The target was an AraC family transcriptional regulator from Bacillota, possibly a single domain of the full protein.

Target sequence: MHPIEQLLANNNTTTTDVESNTRLKEGSLQKIIDKDIRTSDISLRILSQIAIFLNTGADIIAKQLSDIEVVSDLVFLIED

The starting binder was an antibody Fv: VH: QVQLQQSGAELARPGASVKLSCKASGYTFTGYSMQWLKQRPGQGLEWIGAIVPGSGYTKFTQKFKDKATLTADKSSTTAYMQLSSLASEDSAVYYCARLVIKEDGYDYWGQGTTLTVSS VL: QAVVTQESALTTSPGETVTLTCRSSTGAVGAGYDANWVQEKPDHLFTGLIGGTSNRGPGVPARFSGSLIGDKAALIITGAQTEDEAIYFCALIRAMTSVFGGGTKLTVL

Predicted structure:
């Protein structure tokens, strides 16, 4: 599960909810997920729209995504 | 056609709770957020909050976050707002409305439900 | 929190062009918000007019248009008609969150 998918699921919401209720274009988050874009390569514009939707700051979203990504990377290494 | 049909007038006592309904038809219920608004006599519209019916995700004005609870039933395409700990200032007309961000905006409105809180 | 300010009342005549404005206390309306315009007629009849700052809703007469003028959102009624007498609300929207203005009472004499 991509960190964006996990973050939104943790907040009881979806990529479709965010895309439909912010200035993001339809499919913009799905493209990030499909291409497995790393947290460090996600634009501030996208992080900001997620943050606005979740009533929080873009800095908080960046940290939460990075933390999820780190845990996901560790689990993958252990399960191999 | 799109239609939002709200439940009938309510009479309640202080301290009680009430659950208002908004039946949606004519569109994909889970595809659009449902908004709830309050209008006291002689006053403008006050935004209470919104729900995304598909996920159940909600947002509220700070004033209403402990007053209102929003739910949605996908099978009946009905949104609900429960108001708790009723007081006289809760007497108002309450509206549901559909919001389509980036497009038509607040395009369809329910007819309103009048709530009277009296001792 | 943002405060949305509108003219409290405006008077116009049939055939005239009237502009209603909508201002945010937190800065320019512009790219920060989507402005919406909603009409209230007697007996609590609400009709959406403009969404996304300039998009006319379905069935809305062409005389209604929305735009930005400076740091404000504007509803322009080109050639006002007597049936346009109503209360007009502006809503500024950001990610499902809306803030409504106090409404403008438009009188058409």
């Amino acid at each position: 599960m991509h960190p964006i998918e996990q973050l939104l699921a943790n907040n009881n919401t979806t990529t479709t909810d965010v895309e439909s209720n912010t200035r993001l274009k339809e499919g913009s988050l799905q493209k990030i997920i499909d291409k497995d874009i790393r947290t460090s390569d996600i634009s501030l514009r996208i992080l900001s729209q997620i943050a606005i939707f979740l009533n929080t700051g873009a800095d908080i979203i960046a940290k939460q995504l990075s933390d999820i990504e780190v845990v996901s990377d560790l689990v993958f290494l252990i399960e191999d | 056609q799109v239609q939002l049909q709200q439940s009938g007038a309510e009479l309640a006592r202080p301290g009680a709770s009430v659950k208002l309904s908004c039946k949606a038809s004519g569109y994909t219920f889970t595809g659009y957020s449902m908004q709830w608004l309050k209008q006291r006599p002689g006053q403008g519209l006050e935004w209470i909050g919104a729900i995304v019916p598909g996920s159940g995700y909600t947002k509220f004005t700070q004033k209403f976050k402990d007053k209102a609870t929003l739910t949605a039933d996908k099978s009946s395409t009905t949104a609900y707002m429960q108001l708790s700990s009723l007081a006289s200032e809760d007497s108002a007309v309450y509206y549901c409305a559909r919001l389509v961000i980036k497009e038509d905006g607040y395009d369809y409105w329910g007819q309103g439900t009048t709530l009277t809180v009296s001792s | 929190q943002a405060v949305v300010t509108q003219e409290s009342a405006l008077t116009t005549s049939p055939g005239e062009t009237v502009t209603l404005t909508c201002r945010s206390s937190t800065g320019a309306v512009g790219a920060g918000y989507d402005a919406n315009w909603v009409q209230e007629k007697p007996d609590h009849l609400f009709t959406g007019l403009i969404g996304g700052t300039s998009n006319r809703g379905p069935g809305v007469p062409a005389r209604f248009s929305g735009s930005l003028i400076g740091d404000k959102a504007a509803l322009i009624i080109t050639g006002a008609q007597t049936e346009d007498e109503a209360i007009y609300f502006c809503a500024l929207i950001r990610a499902m969150t809306s803030v409504f203005g106090g409404g403008t009472k438009l009188t058409v004499l």

The site on the target comprised the helical residues N11, D17, E19, S20, N21, I52, F53 and L54, and the loop residues N12, T13, T22, R23, L24 and N55. Numbering here runs sequentially along each chain rather than by an antibody scheme. Binder residues carry the prefix VH or VL, and unprefixed residues belong to the target. Each mutant was built on and compared with the template, meaning the best design up to that point. All structures and binding outcomes were computational estimates, and none was measured.

With VH Y57F in CDR-H2 and VH I101V in CDR-H3, binding was predicted to be better. The phenylalanine kept the tyrosine's packing on T13, F53 and L54 but gave up its hydrogen bond to the F53 backbone. The valine lay against N21, as the isoleucine had. The ring thus seemed to matter more than its hydroxyl on this largely nonpolar patch, although the gain could not be assigned to either replacement. This mutant became the template.

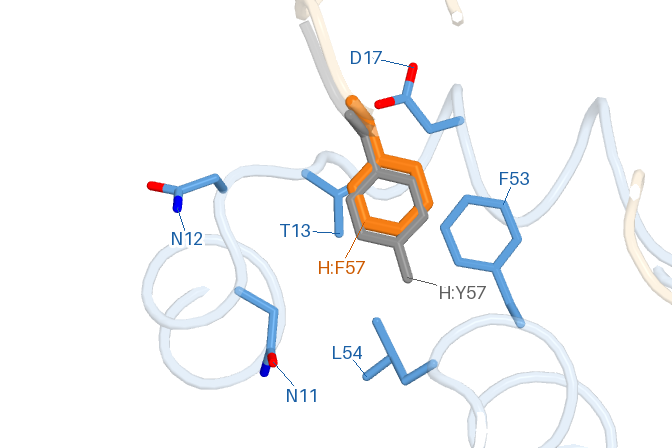
VH Y57F near target T13, F53 and L54, with the old side chain in gray, the new one in orange and target residues in blue. In every panel, a dashed line is a polar contact in that particular model; only those that persist from model to model count as bonds in the text.

VH S33Y, in CDR-H1, was classed as strongly affinity-reducing in the prediction. The serine had only grazed N21, and with tyrosine no reliable bound pose emerged. There was probably too little room beside N21 for a ring. The template was kept.

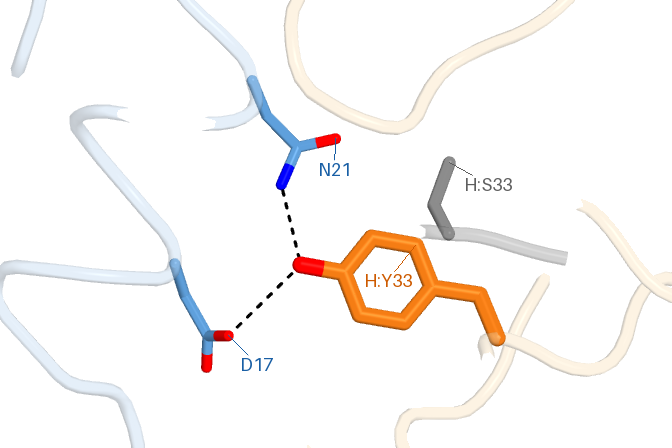
VH S33Y with target D17 and N21.

VL R94Y with VL A95S, both in CDR-L3, was expected to lower affinity. The tyrosine rested on target I52, as the arginine had. The serine kept the alanine's contact with that residue and added a hydrogen bond to the N21 backbone, but no longer packed on F53. Trading nonpolar contact for a polar one may have been unfavorable, though the tyrosine could also have been responsible. Neither was retained.

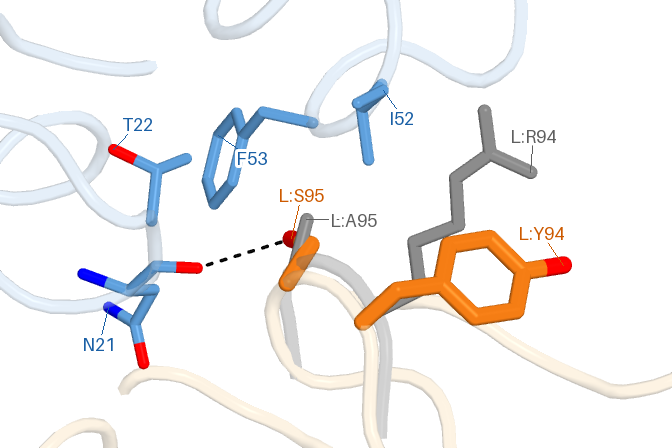
VL R94Y and VL A95S with target N21, T22, I52 and F53.

When VL A31L was made in CDR-L1, predicted binding was comparable. The alanine had hydrogen-bonded to R23 through its backbone, whereas the leucine hardly reached that residue. The larger side chain found nothing to pack on, and the lost bond apparently cost little. The template stayed as it was.

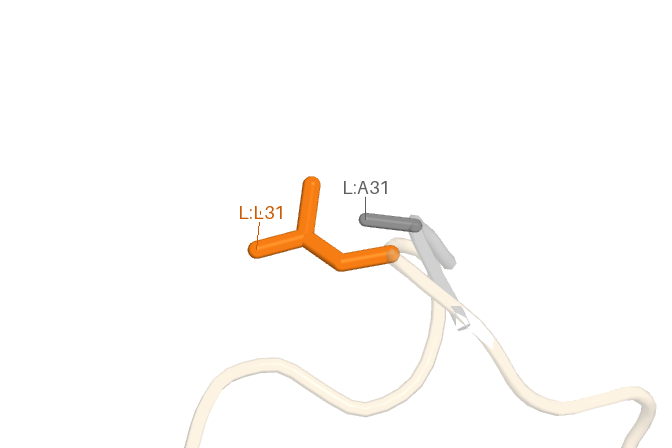
VL A31L, with no target residue near enough to be drawn.

The prediction for VH F57L was a large reduction in affinity. Where the ring had spanned T13, F53 and L54, leucine reached only F53. Nearby, VH K59 gained packing on F53 but lost its hydrogen bond to N55. Hydrophobicity alone seemed insufficient at a position that had a broad patch to cover, and the leucine was dropped.

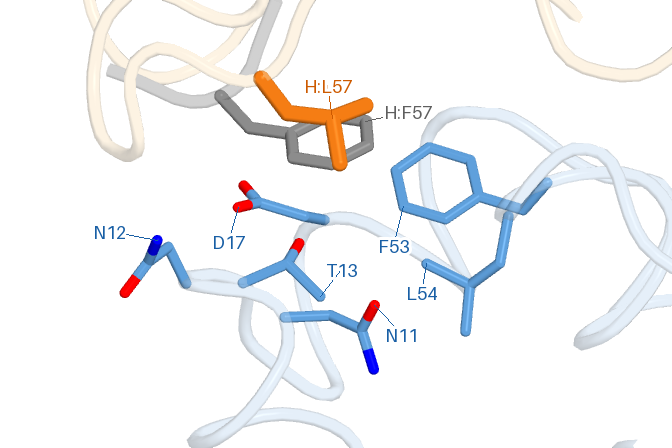
VH F57L with target T13, F53 and L54.

VH V101I with VL R94K was expected to weaken binding. The isoleucine still packed on N21 and the lysine on target I52, so the contacts did not explain the loss. Both replacements were chemically conservative, and neither was carried forward.

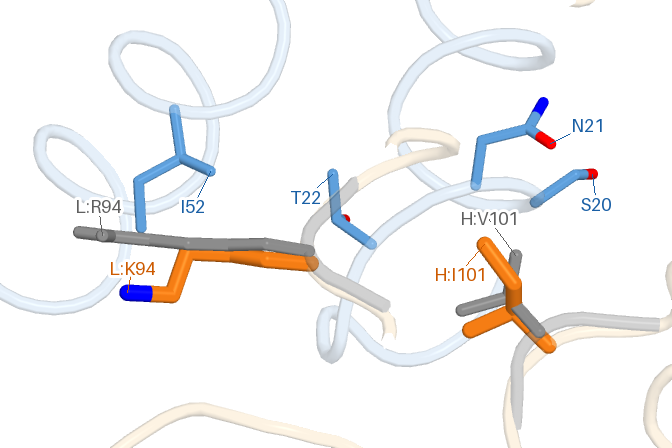
VH V101I and VL R94K with target S20, N21, T22 and I52.

With VH V52I in CDR-H2, binding was likely to improve, according to the model. Isoleucine packed on D17 as valine had, while VH K102 lost its packing on R23. No new partner accounted for the gain, but the extra methylene may have filled the space beside D17 more snugly. This mutant became the template.

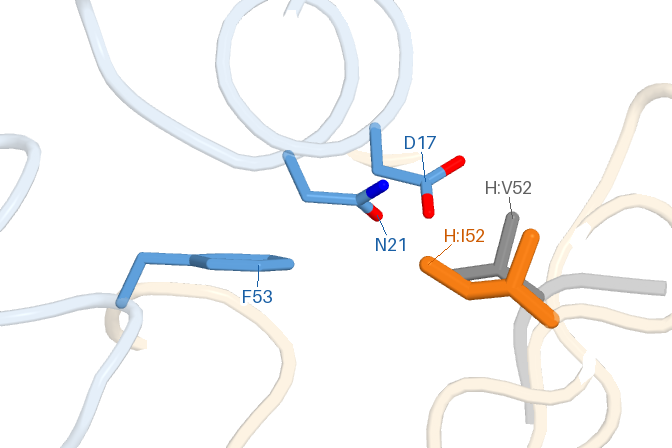
VH V52I with target D17, N21 and F53.

VH S33F with VL T97V, the latter in CDR-L3, was predicted to be strongly affinity-reducing. The serine had been at the edge of contact with N21, and the threonine with N55. The mutant could not be placed on the target with confidence. Its resemblance to VH S33Y suggested that the ring was again the obstacle, although the valine was not tested alone. Both were discarded.

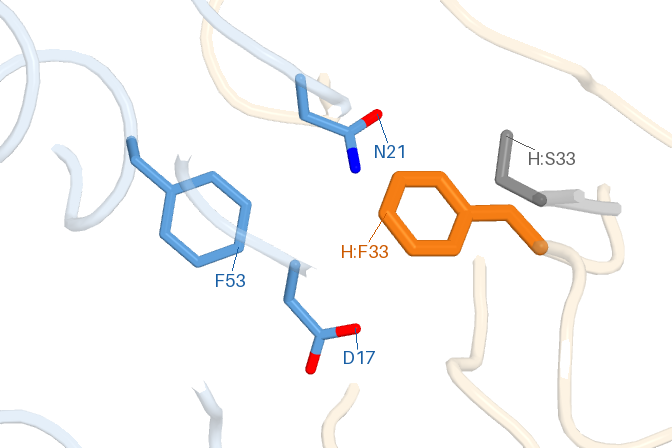
VH S33F with target D17, N21 and F53.

VH I52K was expected to lower affinity sharply. The isoleucine's packing on D17 gave way to a complex with no dependable pose. A lysine near an aspartate might have formed a salt bridge, but this spot appeared to need a compact, nonpolar side chain rather than a long, charged one. The isoleucine stayed.

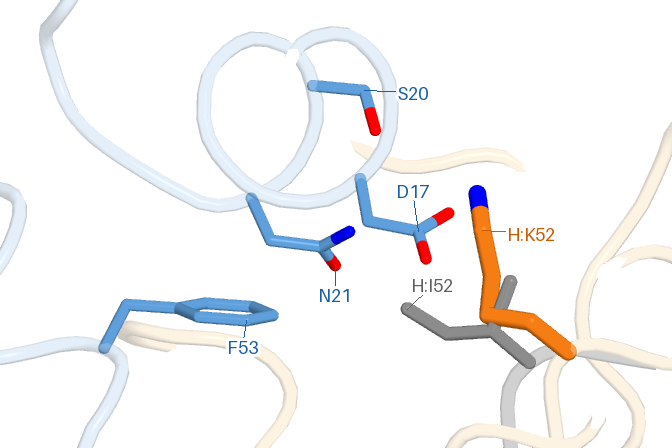
VH I52K with target D17, S20, N21 and F53.

When VL R94Q was made, modelled binding was about the same. Glutamine lay on target I52 just as arginine had, presumably through the aliphatic part of its side chain. The positive charge therefore seemed dispensable, but removing it brought no clear benefit and the template was unchanged.

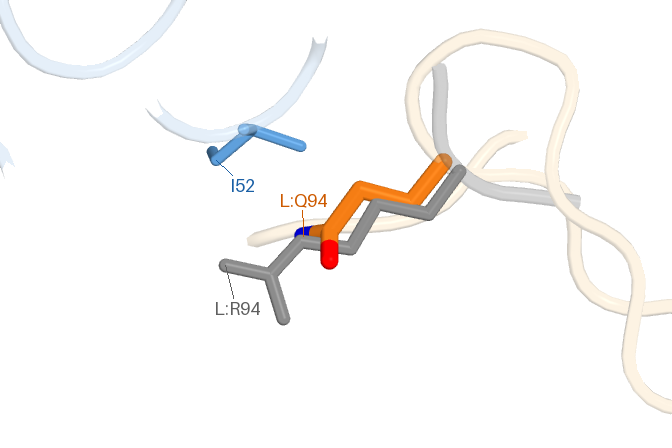
VL R94Q with target I52.

For VH V101S with VL D34Q, the latter in CDR-L1, the computed effect was a large loss of affinity. The valine had packed on N21 and the aspartate had formed a salt bridge with R23, and without them no credible pose was found. Serine offered less nonpolar surface and glutamine no charge, so either could have caused the loss. Neither was kept.

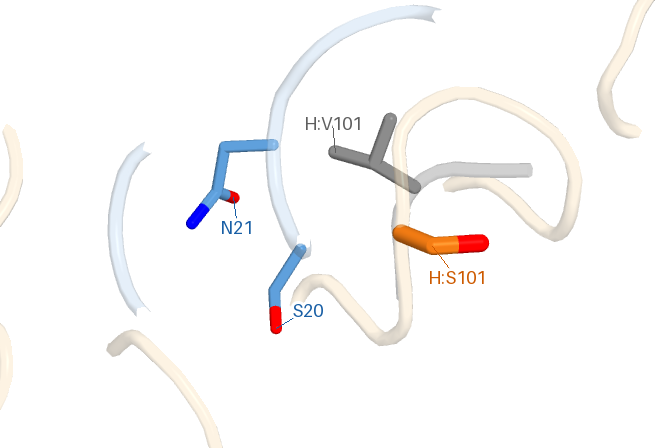
VH V101S with target S20 and N21, the mutant laid onto the template's pose.

VH F57V with VL T97S was expected to reduce affinity. Valine held on to T13 but lost F53 and L54, and the serine made no stable contact where the threonine had brushed N55. VH K59 also lost its hydrogen bond to the backbone of target I52. New packing by VH I52 on F53 and by VH K102 on R23 apparently did not make up for the missing ring. The template was retained.

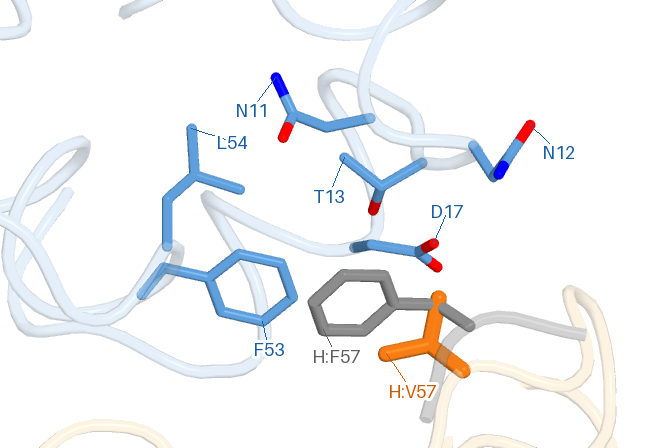
VH F57V with target T13, F53 and L54.

With VH V101I and VL G57L, the latter in CDR-L2, predicted binding was poorer. VH 101 still packed on N21, and VL 57 had no lasting target contact as either glycine or leucine. VL M96 gained packing on F53, while VH K102 lost it on T22. This second setback involving VH V101I hinted that valine fitted better, but the replacement was never isolated. The mutant was set aside.

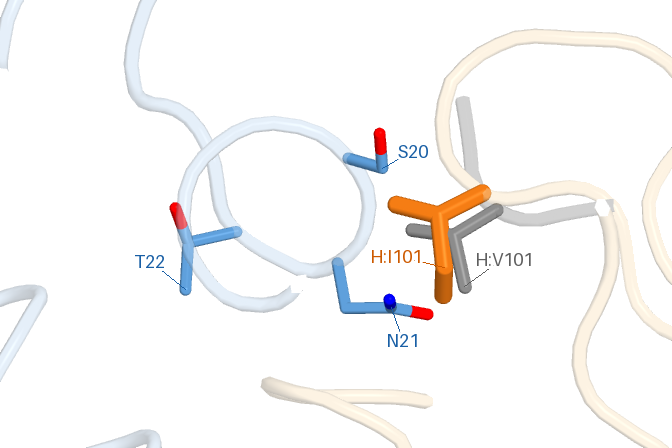
VH V101I with target S20, N21 and T22.

VH F57R with VL D34N was rated strongly affinity-reducing by the model, and no trustworthy pose remained. Arginine put a charge where the ring had covered T13, F53 and L54. Asparagine kept roughly the shape of the aspartate but lacked the charge for its salt bridge with R23. Either change could plausibly have been damaging, and both were dropped.

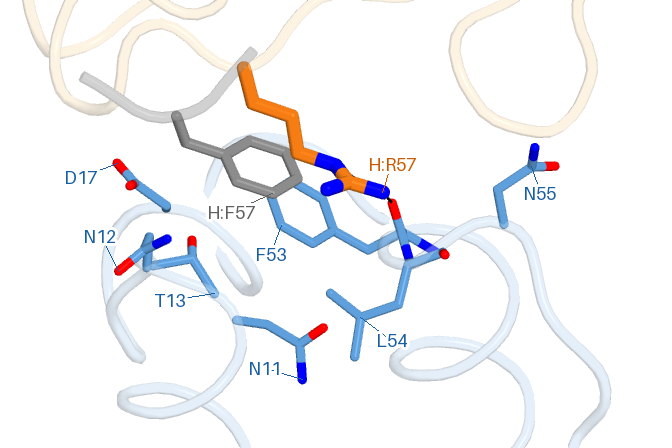
VH F57R with target T13, F53, L54 and N55.

VL Y33N in CDR-L1 with VL M96Y in CDR-L3 was expected to lower affinity greatly. The backbone hydrogen bond from VL 33 to R23 dwindled to a marginal contact. The new tyrosine packed on F53 as well as on the methionine's partner, N21, and VH I52 gained contact with both. However, VL A95 lost F53, VH K102 lost its packing on T22, and VH K59 merely rested on N55 instead of hydrogen-bonding to it. The added bulk may have displaced its neighbors, or VL Y33 may have been needed to shape its loop. Neither replacement was kept.

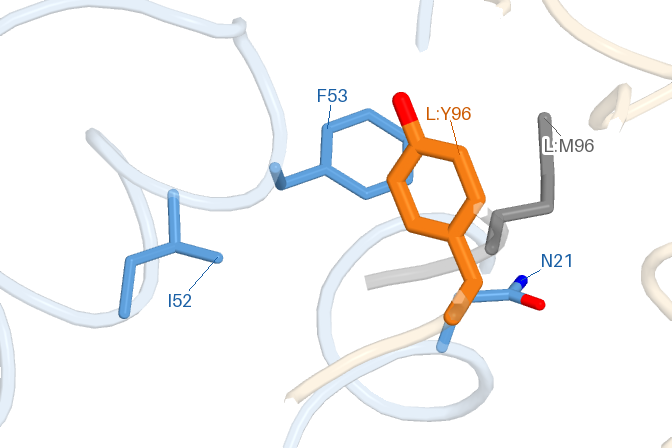
VL M96Y with target N21, I52 and F53.

When VH F57L was made in the template now carrying VH I52, binding was again predicted to be far poorer. Leucine kept only F53, and VH K59 lost its hydrogen bonds to N55 and the backbone of target I52. VH K102 regained packing on R23, to little apparent benefit. The repeat suggested that the ring also helped to position VH K59, and the phenylalanine stayed.

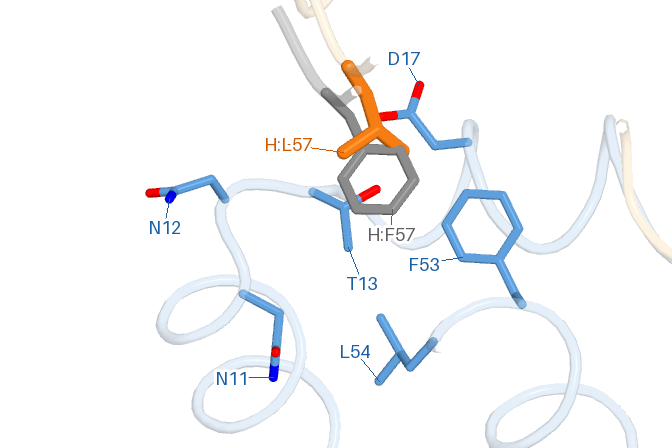
VH F57L with target T13, F53 and L54.

The prediction for VH I52T with VH K102V in CDR-H3 was a steep drop in affinity. Threonine kept the packing on D17 and added a hydrogen bond to it. The lysine had hydrogen-bonded to the backbone of E19, T22 and L24 and packed on T22, whereas valine only lay against R23. VL M96 gained F53, but VH F57 lost L54, and VH K59 lost its bonds to N55 and the backbone of target I52. Removing an amine suited to a cluster of backbone carbonyls was the likeliest cause, though the threonine may have contributed. The template was unchanged.

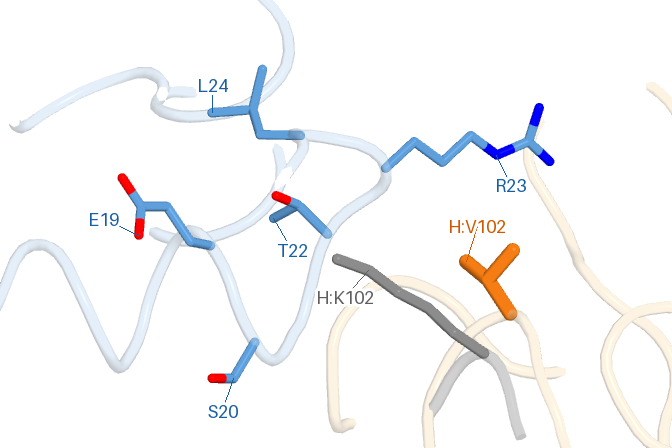
VH K102V with target E19, T22, R23 and L24.

VH S33N with VL G32E, the latter in CDR-L1, was expected to raise affinity. Asparagine formed a hydrogen bond with N21, which serine had scarcely reached, so a modest amide seemed to fit where rings had not. The glutamate, like the glycine, only skimmed R23 and made no salt bridge, though its charge may have suited that neighborhood. VL A31 gained a backbone hydrogen bond to R23, and VL M96 gained packing on F53. The credit could not be divided between the replacements, and both were carried forward.

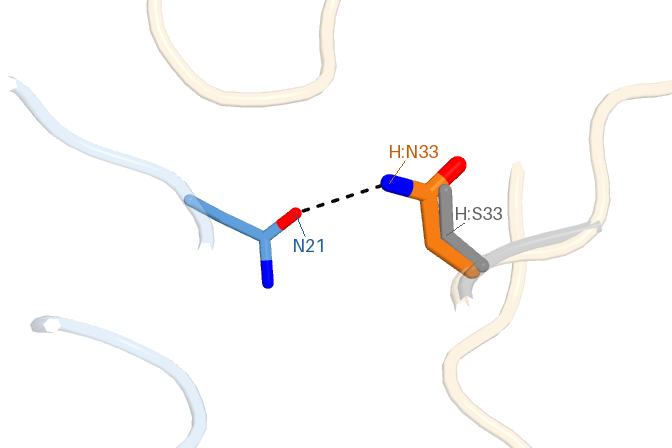
VH S33N with target N21.

That mutant was the best design overall, differing from the start by VH S33N, VH V52I, VH Y57F, VH I101V and VL G32E. It was predicted to bind far better than the starting Fv, with a confidently modelled interface.

Final design: VH: QVQLQQSGAELARPGASVKLSCKASGYTFTGYNMQWLKQRPGQGLEWIGAIIPGSGFTKFTQKFKDKATLTADKSSTTAYMQLSSLASEDSAVYYCARLVVKEDGYDYWGQGTTLTVSS VL: QAVVTQESALTTSPGETVTLTCRSSTGAVGAEYDANWVQEKPDHLFTGLIGGTSNRGPGVPARFSGSLIGDKAALIITGAQTEDEAIYFCALIRAMTSVFGGGTKLTVL

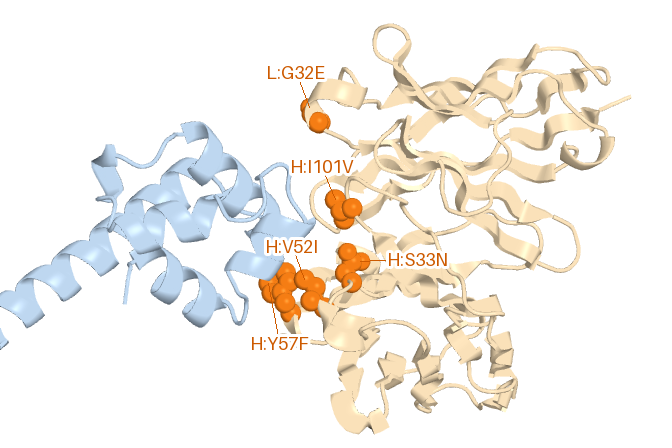
The whole final complex, with the target in pale blue, the binder in pale orange and the side chains that differ from the start as orange spheres.

The predictions favored nonpolar cover for the target's I52, F53 and L54, with polar contacts around it. VH 57 was best served by an aromatic ring spanning T13, F53 and L54, and VH 52 by isoleucine against D17 and F53. VL A95 and VL M96 completed the cover of F53, while VL 94 accepted arginine or glutamine on target I52. At N21, the favored combination was a hydrogen-bonding asparagine at VH 33 and valine at VH 101, although neither was tested alone.

The polar anchors in the favored design were VH K102 on the backbone of E19, T22 and L24, VH K59 on N55 and the backbone of target I52 and F53, and VH S55 on D17. R23 was held by the negative charge of VL D34 and the backbone of VL G30, VL A31 and VL Y33. The predictions argued against rings at VH 33, lysine at VH 52 and aliphatic substitutes for VH F57. With less certainty, since these came only in paired replacements, they also argued against neutralizing VL D34, removing VH K102, or changing VL Y33 and VL M96.